# Fitting a minibinder to SsgA

This site on the sporulation and cell division protein SsgA poses a mixed chemical problem. Nonpolar side chains lie among charged groups and exposed backbone, so a binder must cover greasy surface while replacing the hydrogen bonds that polar atoms make with water.

Target sequence: MYVTLEVSTGAQLLTPGGSRPIPVTLRYTSSDPLAVHLGFPSHVTLDGKAATWAFARELLTEGLVRATGAGSVCVRPEGSFHTVVELSAPQGMARLRFATEVLRRFLTRAHSVVAPGEEAVDVELDHDLMALFGDRT

Starting binder: MLFNLENPPARDGKMSPARIEILIQYLLKNLKEEYGENGSEEIKEKIKKVEELFREYLRKLREEKFKESDEVLEEIKDVFMEIFDLIANQ

Predicted complex (target, then binder):
Amino acid sequence: MYVTLEVSTGAQLLTPGGSRPIPVTLRYTSSDPLAVHLGFPSHVTLDGKAATWAFARELLTEGLVRATGAGSVCVRPEGSFHTVVELSAPQGMARLRFATEVLRRFLTRAHSVVAPGEEAVDVELDHDLMALFGDRT
Amino acid sequence: MLFNLENPPARDGKMSPARIEILIQYLLKNLKEEYGENGSEEIKEKIKKVEELFREYLRKLREEKFKESDEVLEEIKDVFMEIFDLIANQ
Repeated sequence: MYVTLEVSTGAQLLTPGGSRPIPVTLRYTSSDPLAVHLGFPSHVTLDGKAATWAFARELLTEGLVRATGAGSVCVRPEGSFHTVVELSAPQGMARLRFATEVLRRFLTRAHSVVAPGEEAVDVELDHDLMALFGDRT
Repeated sequence: MLFNLENPPARDGKMSPARIEILIQYLLKNLKEEYGENGSEEIKEKIKKVEELFREYLRKLREEKFKESDEVLEEIKDVFMEIFDLIANQ
């Protein structure tokens, strides 16, 4: 049986002109145990469509304590109480400031759903590994 | 102001870069836990090589050098296969 954890929260979208609050959904599901997802409702996106960003659960965990990530998602602490998640795509970049405690509690709950090191039971993970290695068998 | 796409999209029917990053991180974490201290020196050296290549891969993605990142990814896969062969033949 798959378990889905969703947390509705807010983040500050950081711009050169200041910051503004936006709603964000944090999601974790046991059917995709390596990833966390950030969801953005349609009214905060440029084209009016909801958006989601997936990245490694471990990247978020490490990012609470030190700058982590060099690809499309970077996570770093900002002071004692905030965490910045930076999302990069060819069309632009977004910097989101979260309360660290919200992210920490979300991760504690996600680790209760699937503990670190116990991610290996999902058939989609096996399919993805086969697809990644493709013609190298 | 925000993106209208998932991060970052797959190119030409390939697996998305986000999914690739997640899978490589997973494989490295498992190999380091199992063989990082107790593996043969050859396995340890190859794990270190994958870590170096993975940093390069992520850097090429961030710089949008996609052809170069694809080449680094192929090298990462080759080194993983060498590690798996060493493990299977113990």

The 90-residue binder has a long N-terminal loop and three helices. Every structure and binding outcome here comes from a model, not from a measurement. Each trial mutates the template, meaning the best design so far, and is compared with it.

## Trial 1: Y26F

Binder Y26, in helix 1, rests against target L34 and L125. Removing its hydroxyl leaves predicted affinity about the same, and the template stands. Phenylalanine keeps both contacts, suggesting that the ring does the work.

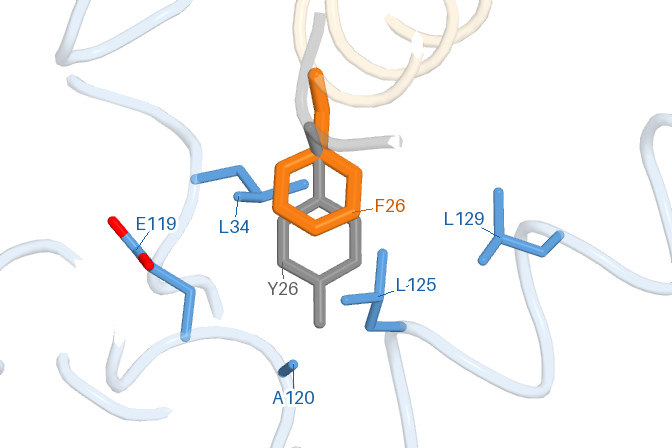
Y26F near target L34 and L125, with the old side chain gray, the new one orange and target residues blue. Each close-up shows one of several predicted models, with close polar atoms joined by dashes; the text counts only contacts that most of the models share.

## Trial 2: N7G and M15L

In the binder's loop, N7 touches target W53 and hydrogen-bonds to the A54 backbone, while M15 meets target D128, A131 and L132. Predicted affinity hardly moves, so neither mutation is kept. Leucine preserves methionine's contacts, whereas glycine only grazes W53. The asparagine side chain may be dispensable, or new contacts elsewhere may compensate.

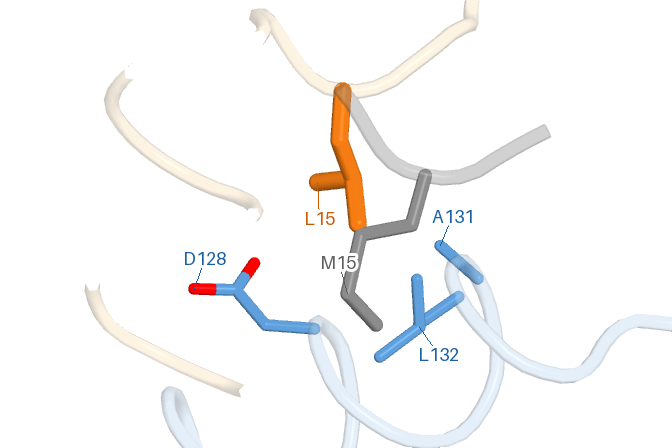
M15L beside target D128, A131 and L132.

## Trial 3: E6R and N7Q

Binder loop residue E6 only brushes target T52, while N7 engages target W53 and A54. With both replaced, predicted affinity is much higher, and this becomes the template.

Binder R6 forms a salt bridge with target D47 and hydrogen-bonds to the K49 and A50 backbone, while Q7 retains asparagine's contacts. Arginine's positive, donor-rich tip plausibly suits this target loop, though the pair alone cannot assign credit.

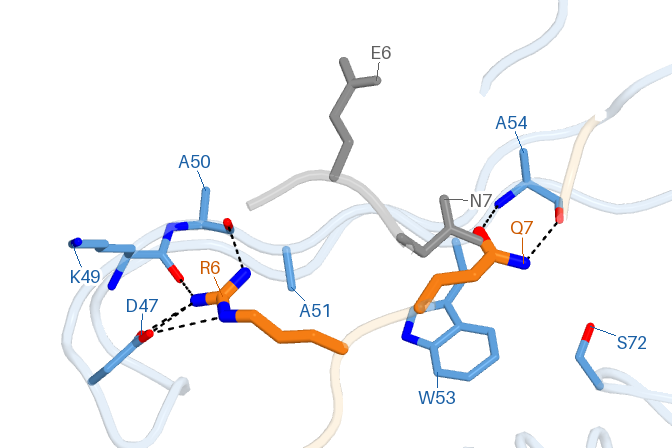
E6R and N7Q near target D47, K49, A50 and W53, with the old binder laid onto the new pose.

## Trial 4: M1N and L5W

Binder M1 lies loosely near target R20. Further along the loop, L5 sits among target W53, L87, A89 and Q91 through A94. The pair gives higher predicted affinity and is carried forward. Tryptophan reaches target L13 while keeping many of leucine's neighbors, and asparagine remains peripheral. Fuller packing by the large ring is a likely, but not isolated, cause.

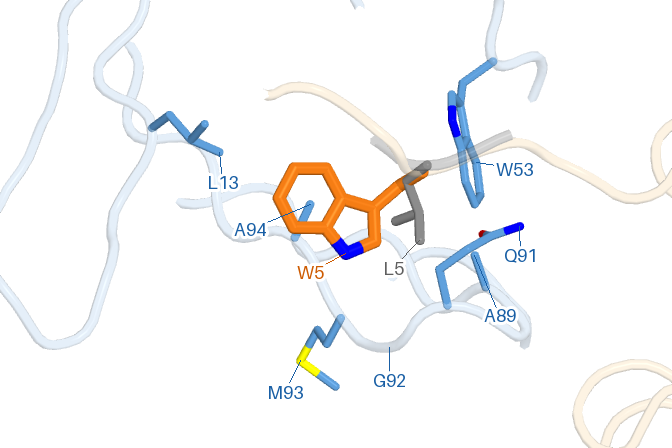
L5W among target L13, W53, A89 and M93.

## Trial 5: A18I

Binder A18, in helix 1, makes glancing contact with target A54. Predicted affinity is much lower with isoleucine, so alanine stays. The new side chain presses against A54, but binder E21 loses its hydrogen bond to the target S72 backbone. Branched bulk probably disturbs the surrounding fit.

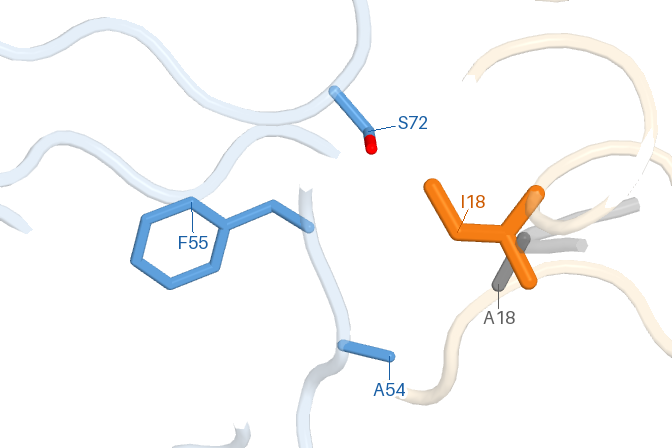
A18I beside target A54, F55 and S72.

## Trial 6: F80L and F84Y

Both phenylalanines lie in binder helix 3, against target F133. Replacing them makes little difference to predicted affinity, and the template is unchanged. Leucine still meets F133, while tyrosine has no stable partner, so the contact from position 84 seems to contribute little.

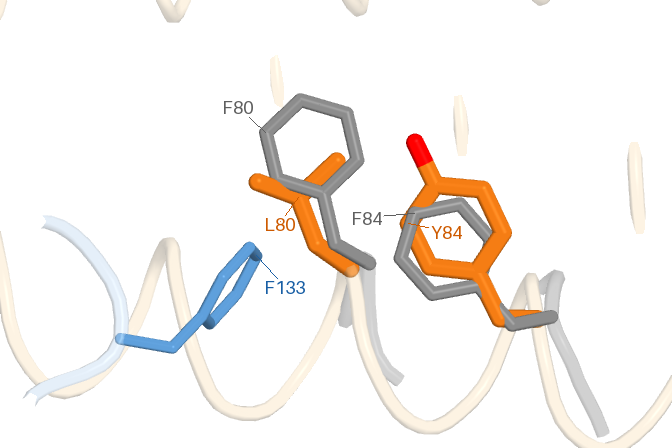
F80L and F84Y with target F133.

## Trial 7: N4F and Y26Q

Binder loop residue N4 touches target L46, and binder Y26 covers target L34 and L125. This variant has much lower predicted affinity and is dropped. Phenylalanine shifts to target Q91, glutamine loses L125, and binder F3 loses a backbone hydrogen bond to target V44. A displaced loop, the missing ring at 26, or both could be responsible.

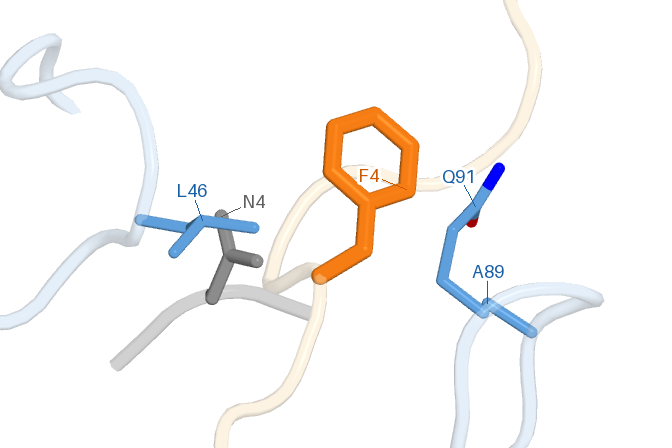
N4F near target L46, A89 and Q91.

## Trial 8: W5F

Binder W5 spans target L13, A89 and Q91 through A94, and its backbone hydrogen-bonds to W53. Predicted affinity is lower with phenylalanine, so tryptophan remains. The smaller ring meets target W53, L87 and A94 but, like leucine, misses L13. Tryptophan's reach appears to matter more than aromatic character alone.

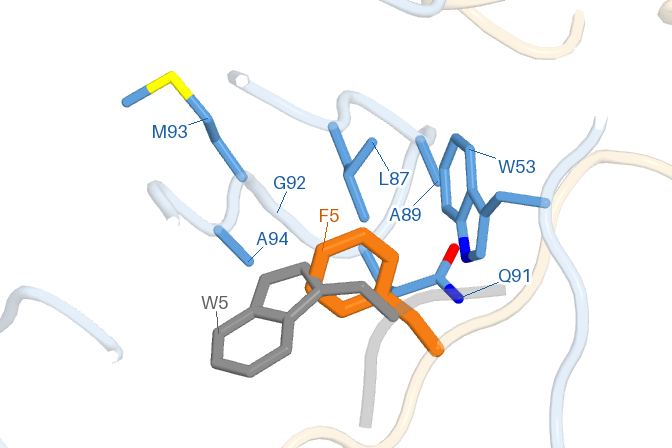
W5F among target W53, L87 and A94.

## Trial 9: R6E and K29R

Binder R6 pairs with target D47, and K29 in helix 1 pairs with target E58. The result is much lower predicted affinity, and both mutations are discarded. Glutamate loses the salt bridge and hydrogen bonds, whereas R29 finds target E62. Charge reversal is the likelier cause, although the effects are not separated here.

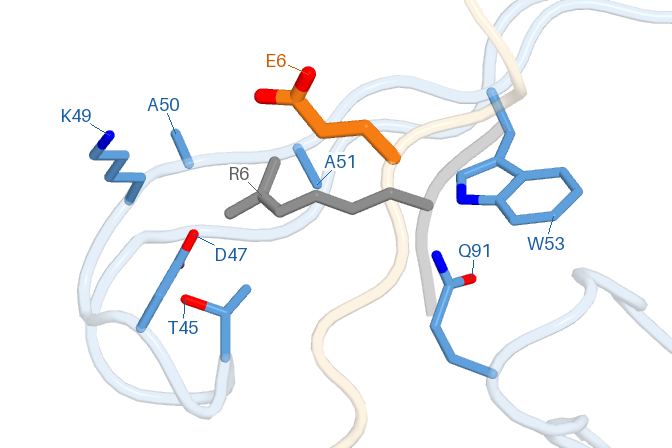
R6E near target D47, K49 and A50.

## Trial 10: E21Q and F84V

Binder E21, in helix 1, lies against target G71 and S72 and hydrogen-bonds to the latter; binder F84 touches target F133. Predicted affinity comes out lower, so the template holds. Glutamine keeps the hydrogen bonds but fits less closely, and valine leaves F133. Because trial 6 tolerates losing that contact, suspicion leans toward E21Q, without proof.

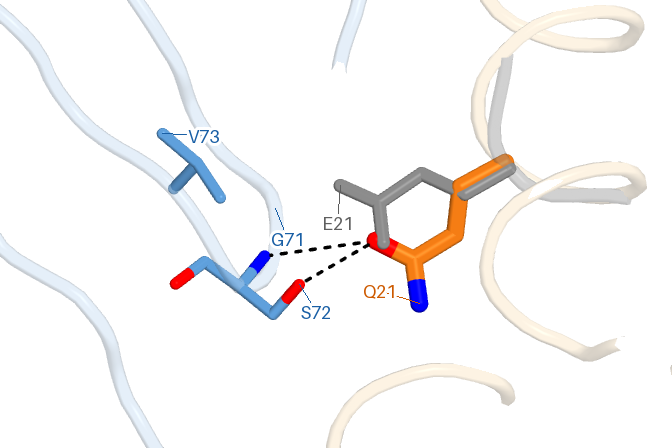
E21Q beside target G71, S72 and V73.

## Trial 11: R6E

Binder R6, which holds target D47 and the K49 and A50 backbone, now changes alone. Predicted affinity is much lower, and arginine is retained. Glutamate merely skims target A51 and W53, and binder F3 loses several contacts. This isolates position 6 as important, probably because a carboxylate repels D47 and cannot donate arginine's hydrogen bonds.

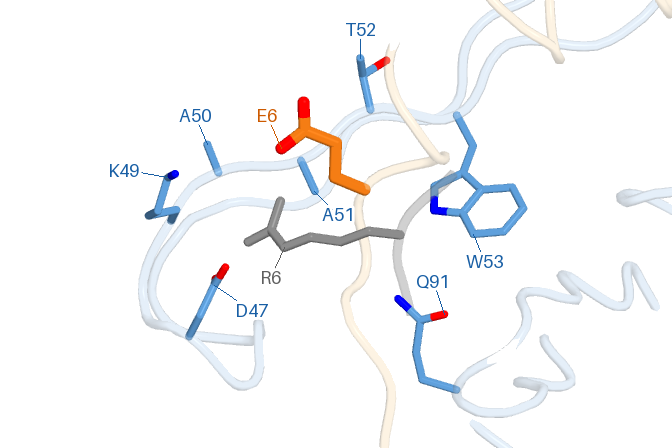
R6E with target D47, A51 and W53.

## Trial 12: N1Y and L58F

Binder N1 hovers near target R20 and H43 through L46, while L58 in helix 2 touches target G71. Predicted affinity is essentially unchanged, and neither mutation is adopted. Tyrosine settles against target L46, phenylalanine adds target S72, and binder F54 gains target A70 and G71. Extra contacts evidently need not bring a benefit.

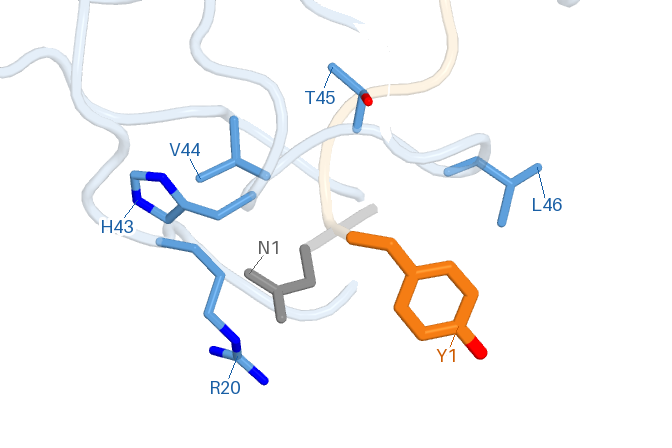
N1Y near target R20, V44 and L46.

## Trial 13: Q7K and E21Y

Binder Q7 hydrogen-bonds to the target A54 backbone, and binder E21 to target S72. Together the mutations give much lower predicted affinity and are set aside. The model cannot place this binder reliably, so no contacts are available to explain the result.

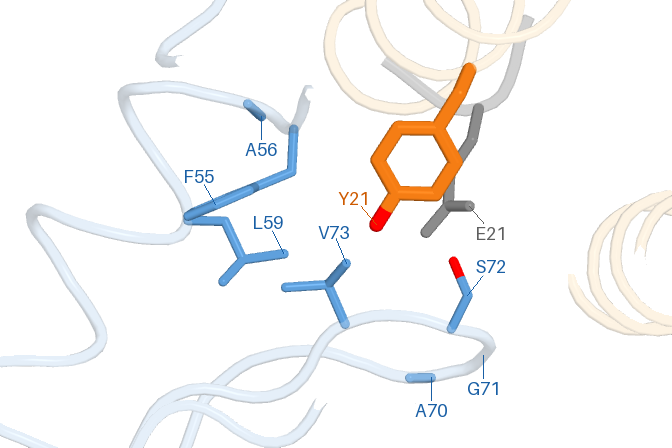
E21Y with target A70, G71, S72 and V73.

## Trial 14: L58V

Binder L58 meets the target loop at G71. Shortening it to valine yields higher predicted affinity and a new template. Valine keeps that contact, and binder F54 gains target A70 and G71. A smaller side chain may let helix 2 sit more comfortably, but trial 12 gains the same F54 contacts without benefit, so they do not fully explain this.

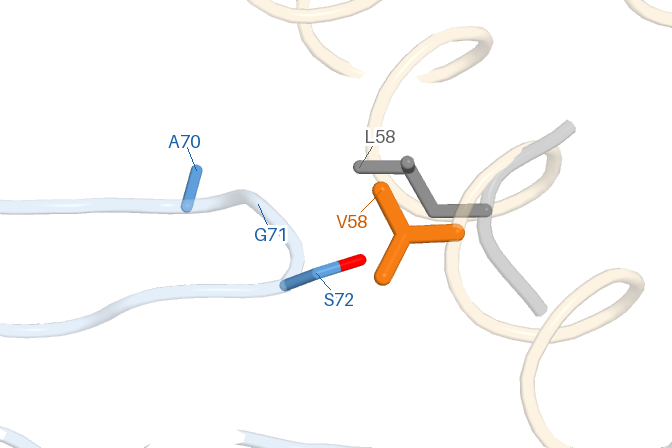
L58V beside target A70, G71 and S72.

## Trial 15: R6K and M15I

Binder R6 engages target D47 and nearby backbone, while M15 lies on target D128, A131 and L132. Predicted affinity stays about level, and the template is kept. Lysine preserves the salt bridge without the K49 and A50 hydrogen bonds, and isoleucine only brushes D128. Positive charge thus appears to be the main requirement at position 6.

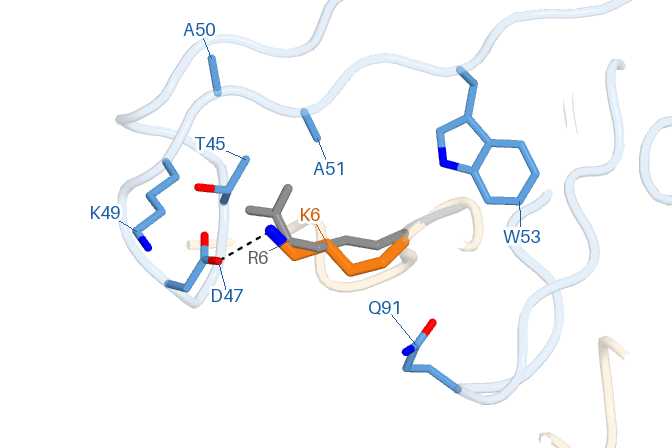
R6K near target D47, K49, A50 and Q91.

## Trial 16: I22W

Binder I22, in helix 1, nestles against target L34, A54 and F55. Tryptophan makes predicted affinity much lower and is not kept. It retains L34 but trades the other two for target A56 and L125, while binder Y26 loses L34. The ring is probably too large for this space.

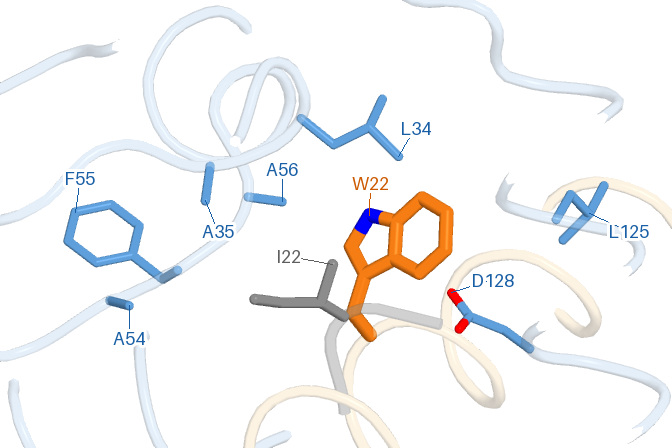
I22W among target L34, F55, A56 and L125.

## The final design: M1N, L5W, E6R, N7Q and L58V

The best design in the series comes from trial 14, with much higher predicted affinity than the start.

Final binder: NLFNWRQPPARDGKMSPARIEILIQYLLKNLKEEYGENGSEEIKEKIKKVEELFREYVRKLREEKFKESDEVLEEIKDVFMEIFDLIANQ

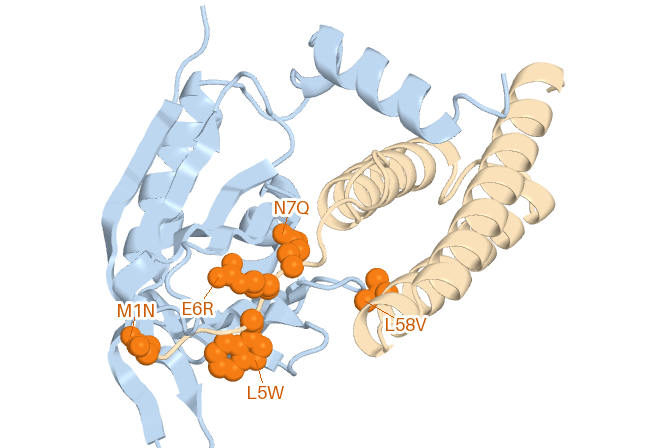
The final complex, with the target pale blue, the binder pale orange and side chains that differ from the start as orange spheres.

## What SsgA wants from a binder

In the binder's loop, the predictions favor tryptophan at 5, reaching target L13, and a positive side chain at 6, facing target D47. Beside them, binder F3 combines nonpolar contacts with backbone hydrogen bonds, though it is never varied.

In the helices, they favor small alanine at 18, moderately sized isoleucine at 22, an aromatic ring at 26 and compact valine at 58. Glutamate at 21 also seems preferred, but the losses at 21 and 26 come only from paired mutations. Binder R19, L23 and L27 supply further modelled contacts that remain untested, while positions 1, 15 and 80 appear tolerant.

The predictions disfavor negative charge at 6 and added bulk at 18 or 22. A side chain that gains a contact can cost its neighbors theirs, so judge each mutation across the whole interface.